# A nanobody against a Streptomyces peptidoglycan binding-like domain

The target was a peptidoglycan binding-like domain-containing protein from Streptomyces.

Target sequence: MTYRSHLAAVLTTVALVGGTLATAGPAQAAPNVPNISKGSGNRAGVLCVQRGVNNWAQRTGQGRPLVEDKLFGSKTEAWVKKFQRASRLSVDGIVGKNTGNSILDNLTNDGTWRSACYGYIPSTRR

Starting nanobody, numbered sequentially rather than by an antibody scheme: QVQLQESGGGLVQAGGSLRLSCAASGNTSNLLLMGWYRQAPGKEREFVAAINIGGNTEYADSVKGRFTISRDNAKNTVYLQMNSLKPEDTAVYYCASILLDYWGQGTQVTVSS

The two are predicted to dock like this:
């Protein structure tokens, strides 16, 4: 028995098969969530968008302008556009992957909402 | 469907403590974000605390340092430990599956001065 071969095998195995890897899940590809925009049926995603915009607005002195009602209407669209402008994104009122990244960044105050929203928001985050 | 049942409400004097429980039943496999809301008479329902399935928590500013949310995933139960209670904490407290929009019927908490 050689200590060296065991260590090398363990390191290699942990990266691939070691049960504690972790869960192969940690390679965590970004979720394939369609864009969210006016009239979206993705109620959880809309709630997450509304909360992220409200958090940004509150941090920048604009209060919490959106009712977090899971309904992406004209007011939500208007405030998404304001959010996009402030975040130097394309100002189209559509939450695609780039806007979704910024929404998730505004859900990181304590991490609770970000992790739960991750699967409902289009993004390139892992 | 998911059913949420709150318990543990009651009458308590200011400065006291109370622990609320929320038992979830039904299809509980996707309860990623659980939380507590409250509604005082004549006021809109307000956020109190949330906990995700990994144990991360968030609190309203008005309850930080006094309230603790926790969950037991094996029992599908969420708890709210409320310490240093104030008359302003008087409300009906609702348990919620926040993203899936499931709500309990509420439990009354009354804090007397």
């Amino acid at each position: 028995m050689t200590y060296r071969s065991h260590l090398a095998a363990v390191l290699t195995t942990v990266a691939l098969v070691g049960g504690t890897l972790a869960t192969a899940g940690p390679a965590q590809a970004a979720p394939n969530v369609p864009n969210i925009s006016k009239g979206s049926g993705n109620r959880a995603g809309v709630l997450c968008v509304q909360r992220g915009v409200n958090n940004w607005a509150q941090r920048t002195g604009q209060g919490r302008p959106l009712v977090e009602d899971k309904l992406f209407g004209s007011k939500t669209e208007a405030w998404v556009k304001k959010f996009q402008r402030a975040s130097r994104l394309s100002v189209d009122g559509i939450v695609g992957k780039n806007t979704g990244n910024s929404i998730l960044d505004n859900l990181t105050n304590d991490g609770t909402w970000r992790s739960a929203c991750y699967g409902y928001i289009p993004s390139t985050r892992r | 469907q998911v059913q949420l049942q709150e318990s543990g409400g009651g009458l308590v004097q200011a400065g006291g403590s109370l622990r609320l429980s929320c038992a979830a039943s039904g299809n509980t496999s996707n309860l990623l974000l659980m939380g507590w809301y409250r509604q005082a008479p004549g006021k809109e329902r307000e956020f109190v605390a949330a906990i995700n399935i990994g144990g991360n928590t968030e609190y309203a500013d008005s309850v930080k340092g006094r309230f603790t949310i926790s969950r037991d995933n094996a029992k599908n139960t969420v708890y709210l430990q409320m310490n240093s209670l104030k008359p302003e904490d008087t409300a009906v407290y609702y348990c919620a599956s926040i993203l899936l929009d499931y709500w309990g019927q509420g439990t009354q908490v009354t804090v007397s001065s």

All structures and binding outcomes here were predicted by a computer model, not measured.

1. Against the starting design, I53L likely tied on binding. Neither isoleucine nor leucine at this CDR2 position kept a lasting contact with the target. The binder's L33 packing and N56 backbone hydrogen bond to target T112 dropped away at no evident cost, and the starting design remained the current lead.

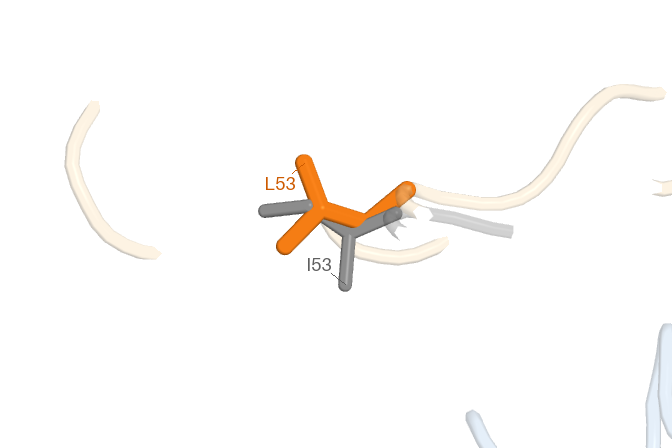
I53L, with the old side chain in gray and the new in orange; target residues, blue in other close-ups, are too distant to appear. Dashes in these pictures mark polar contacts in a single prediction; the text goes by what most predictions agree on, which may be fewer bonds.

2. With E58L/I98F, the binder was predicted to underperform the current lead by a wide margin. E58 in CDR2 had formed a salt bridge with target R51, hydrogen-bonded to W113 and packed against T112, although it lay near the like-charged D110. I98 in CDR3 had rested on target W113 and made a backbone hydrogen bond to K70. The mutant could not be placed reliably, and this pairing could not show which swap was responsible.

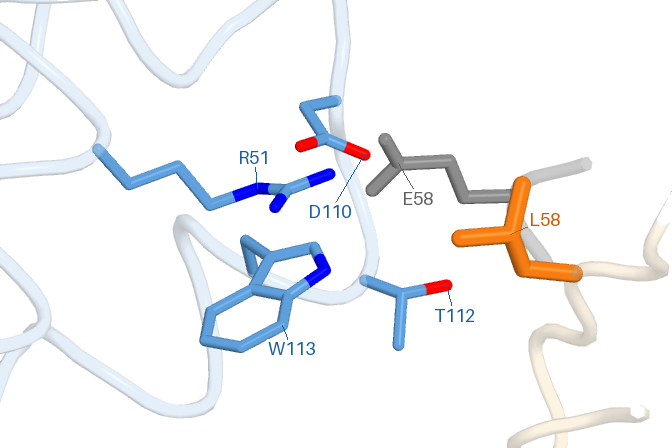
E58L beside target R51, D110, T112 and W113.

3. The L99N mutant was classed as strongly affinity-reducing in the prediction. L99 in CDR3 had lain against target A116 and Y120, and with asparagine no convincing complex emerged. A polar amide is costly to strip of water and probably made a poor substitute on this hydrophobic patch.

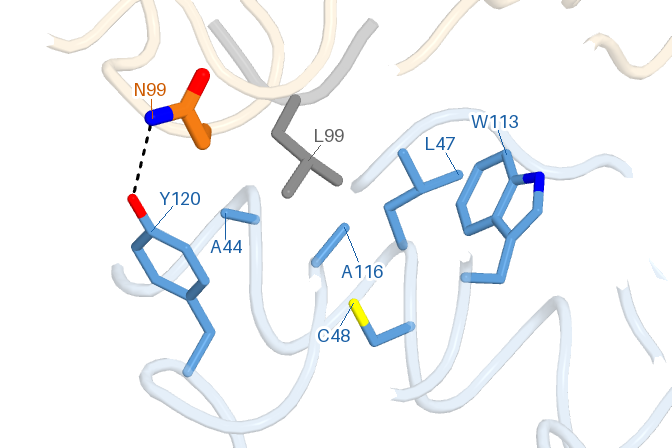
L99N among target A44, L47, C48, W113, A116 and Y120.

4. When D101R was introduced into the current lead, predicted binding was greatly weakened. D101 in CDR3 had made salt bridges with target R43 and K70, also packing against the lysine. Arginine would bring a positive charge to that basic pair, a plausible reason why the mutant found no dependable binding mode.

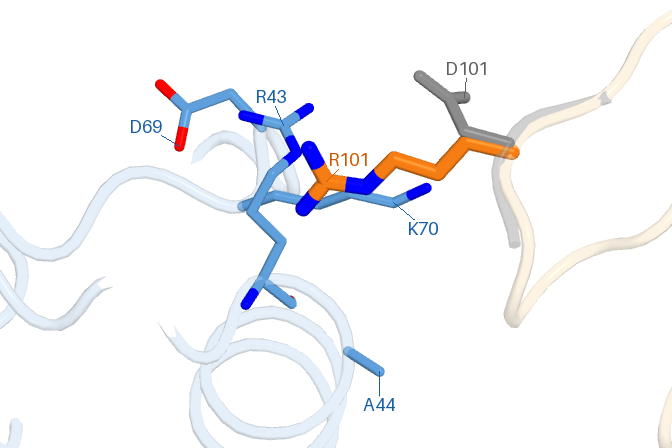
D101R laid onto the earlier design's pose, near target R43, A44, D69 and K70.

5. Against the current lead, I51T/N52H lost on computed affinity. In CDR2, I51 had only grazed target T112, and threonine made no persistent contact. H52 kept the asparagine's packing on target T112 and hydrogen bond to S115, and added packing against S115 and A116, but binder N56 lost its backbone hydrogen bond to T112. The broader contact brought no net benefit, and neither swap could be blamed alone.

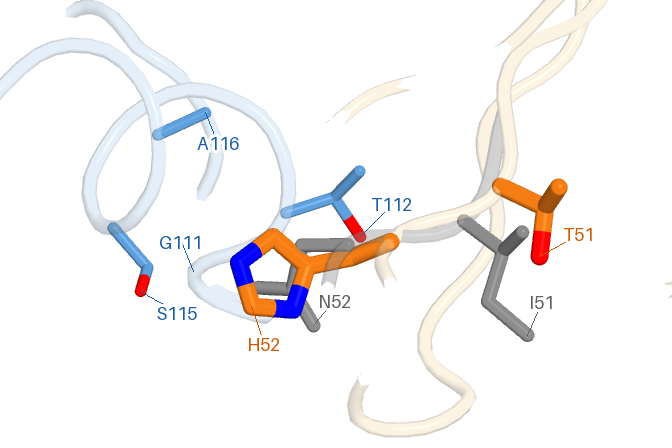
I51T/N52H with target G111, T112, S115 and A116.

6. The D101S mutant was expected to lose much of its affinity. Serine could not replace the aspartate's salt bridges to target R43 and K70, and the binder's placement became uncertain. Since a small neutral residue failed as arginine had, the negative charge itself seemed to matter.

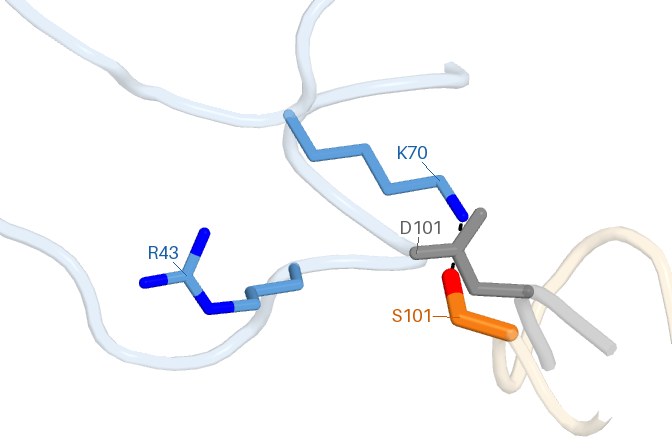
D101S next to target R43 and K70.

7. Against the current lead, A50F likely lost on binding. A50 in CDR2 had just brushed target T112 and W113. A phenyl ring may have been too bulky for that space, though the mutant gave no trustworthy structure in which to check.

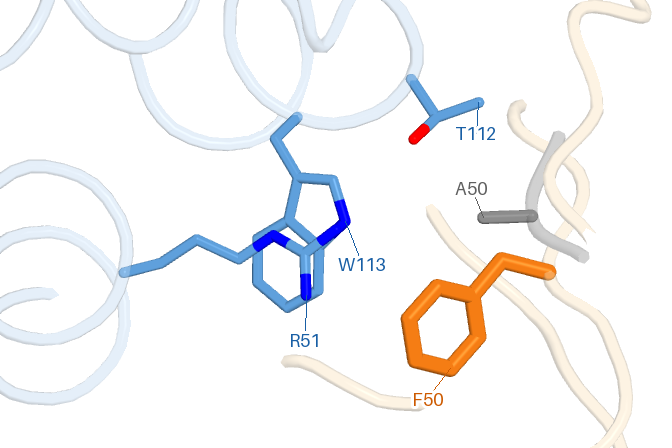
A50F near target R51, T112 and W113.

8. With L32N/L100E, the binder was predicted to outperform the current lead. Both leucines had been marginal, L32 in CDR1 skimming target A116 and Y120, and L100 in CDR3 skimming K70 and Y120. Now N32 packed against target A116 and E100 hydrogen-bonded to Y120. Binder L99 also gained contact with target C48, while N56 lost its backbone hydrogen bond to T112. Polar side chains may have suited the rim of the interface better, but the credit could not be divided. This mutant became the current lead.

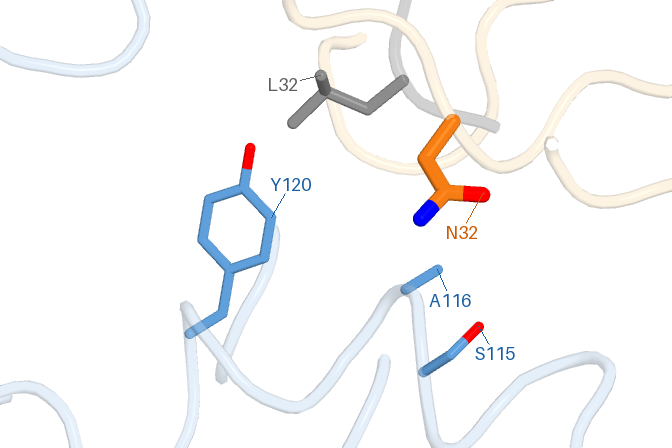
L32N beside target S115, A116 and Y120.

9. The prediction classed N32Q as affinity-reducing. Glutamine packed against target A116 just as asparagine had, while binder L99 lost a contact with target C117. The extra methylene may have nudged the neighboring CDR3, but the contacts at position 32 did not explain the loss.

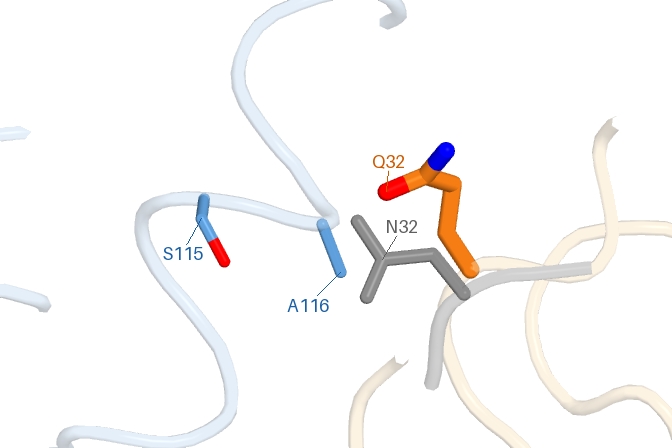
N32Q with target S115 and A116.

10. When E58F went into the current lead, modelled binding was sharply weakened. The ring packed against target T112 and W113 but gave up the glutamate's salt bridge to R51 and hydrogen bond to W113. Binder L33 also lost contact with target T112, and N52 lost a hydrogen bond to the G111 backbone. Hydrophobic contact apparently could not stand in for the carboxylate, consistent with the earlier mutant containing E58L.

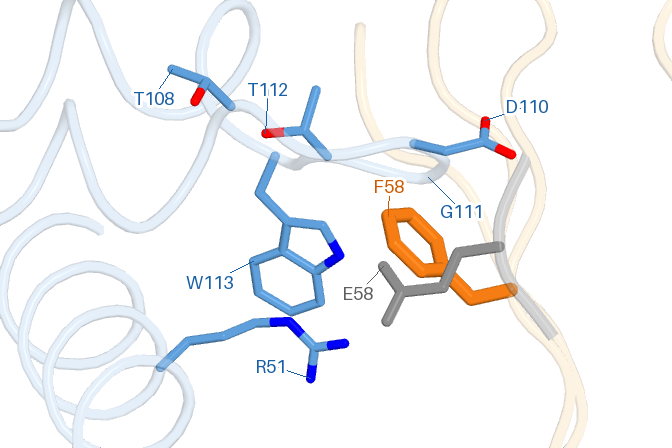
E58F among target R51, D110, G111, T112 and W113.

11. Against the current lead, I98F alone lost heavily on predicted affinity. Isoleucine had provided packing against target W113 and a backbone hydrogen bond to K70, whereas phenylalanine left the docking unresolved. The swap was therefore damaging without E58L, perhaps because the space beside the tryptophan could not take a rigid ring.

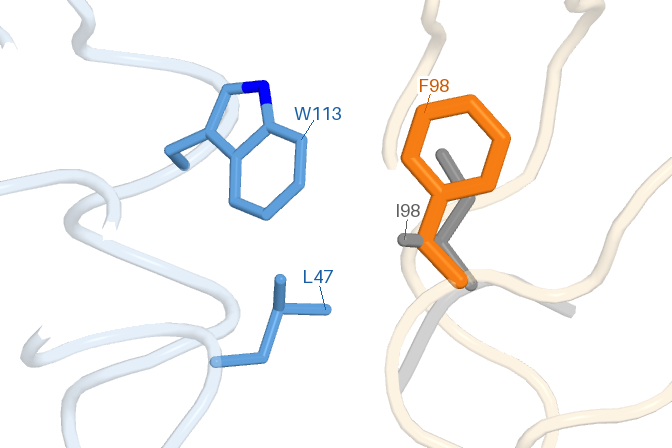
I98F beside target L47 and W113.

12. The E58D mutant was expected to gain a great deal of affinity. Aspartate kept the salt bridge to target R51 and the hydrogen bond to W113, and also packed against T112 and W113. Binder framework residue F47 now met target R51 and W113, and binder A50 reached W113. Presumably the shorter acid let this face of the nanobody settle closer. The gain came despite the loss of binder N32's packing on A116, N52's hydrogen bond to the G111 backbone and E100's to Y120. E58D was carried into the current lead.

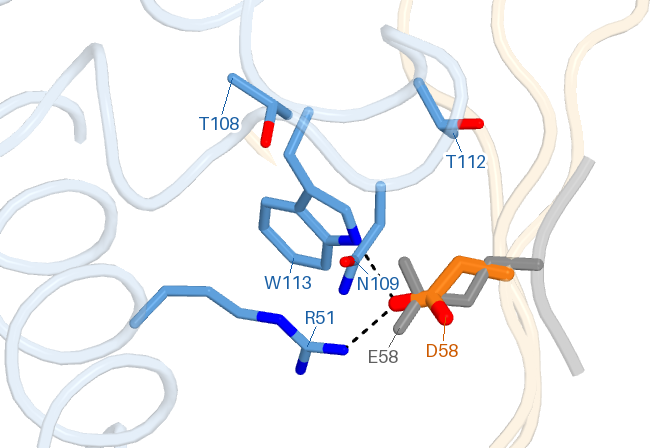
E58D with target R51, T108, N109, T112 and W113.

13. Against the current lead, S29F likely lost on binding. Neither serine nor phenylalanine at this CDR1 position engaged the target consistently, so the contacts offered no explanation.

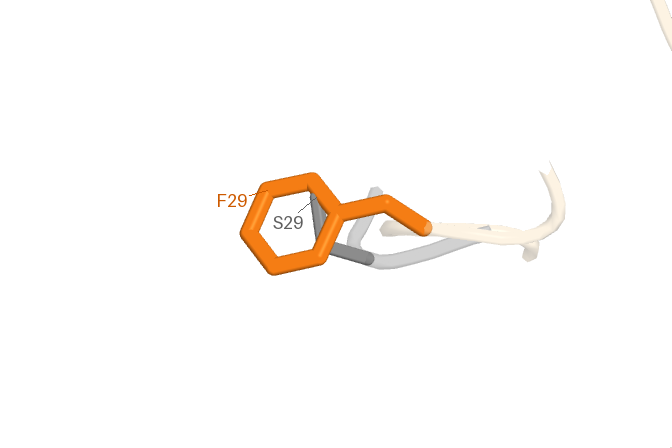
S29F, with no target residue near enough to be drawn.

14. With L99M, the binder was predicted to outperform the current lead. Leucine had by now been touching target A44, L47, C48, A116, C117 and Y120. Methionine kept C48, A116 and Y120, let go of the others and reached W113. In CDR2, N52 traded its contacts with target T112 and S115 for a hydrogen bond to the G111 backbone, N56 gained packing on D110, and A50 came off W113. The flexible, unbranched side chain may have fitted the hydrophobic patch better, although the CDR2 shifts could also have contributed. This mutant became the current lead.

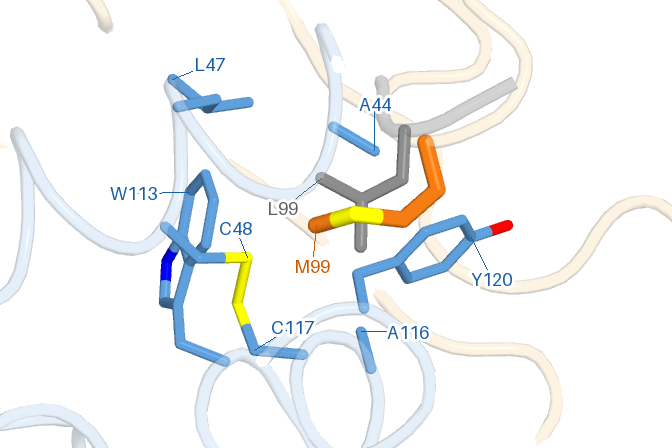
L99M among target A44, L47, C48, W113, A116, C117 and Y120.

15. The N56Q/I98V mutant came out as affinity-reducing in the prediction. Q56 in CDR2 retained the hydrogen bond to the target D110 backbone, but its packing moved from D110 to G111 and T112. V98 preserved both the backbone hydrogen bond to target K70 and the contact with W113. Either the longer amide or the smaller aliphatic group might have fitted less snugly, but neither was tested alone.

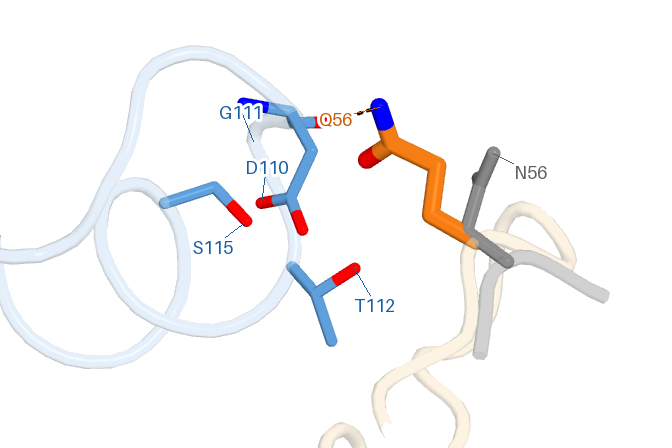
N56Q near target D110, G111, T112 and S115.

16. When L33G was introduced into the current lead, computed binding was severely weakened. L33 in CDR1 had spanned target T112, W113 and A116, and without it no well-defined complex was found. Glycine probably left a gap over this central surface and may also have loosened the loop.

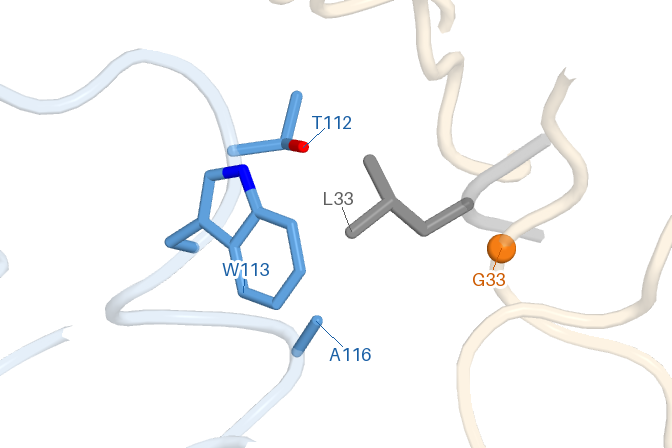
L33G facing target T112, W113 and A116.

The best design overall carried L32N/E58D/L99M/L100E. It was predicted to bind far better than the starting nanobody, with a confidently modelled interface.

Final sequence: QVQLQESGGGLVQAGGSLRLSCAASGNTSNLNLMGWYRQAPGKEREFVAAINIGGNTDYADSVKGRFTISRDNAKNTVYLQMNSLKPEDTAVYYCASIMEDYWGQGTQVTVSS

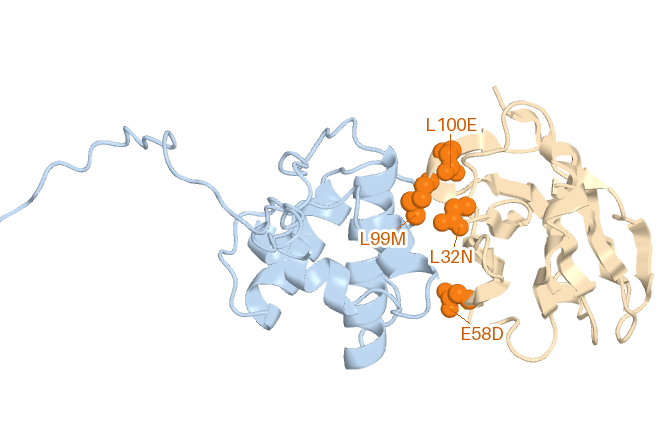
The final complex, with the target in pale blue, the binder in pale orange and the side chains changed from the start as orange spheres.

The predictions favored a binder that covered target W113 and A116 with nonaromatic hydrophobic side chains: leucine at 33, isoleucine at 98 and methionine, ahead of leucine, at 99. They also favored acids facing the target's basic residues, with D101 against R43 and K70, and aspartate much preferred to glutamate at 58, against R51. Around this core, binder N52 and N56 hydrogen-bonded to the target backbone at G111 and D110, and the polar pair N32/E100 did better than the original leucines. The framework added contacts through F47 on target R51 and W113, E44 on V67, and a hydrogen bond from D61 to target Q58.

The changes to avoid, by these predictions, were removing the acid at binder position 58 or 101, putting a phenyl ring at 50 or 98, placing a small polar residue at 99, and stripping the side chain from 33. Added bulk at 29 or 32 also fared worse, for less clear reasons.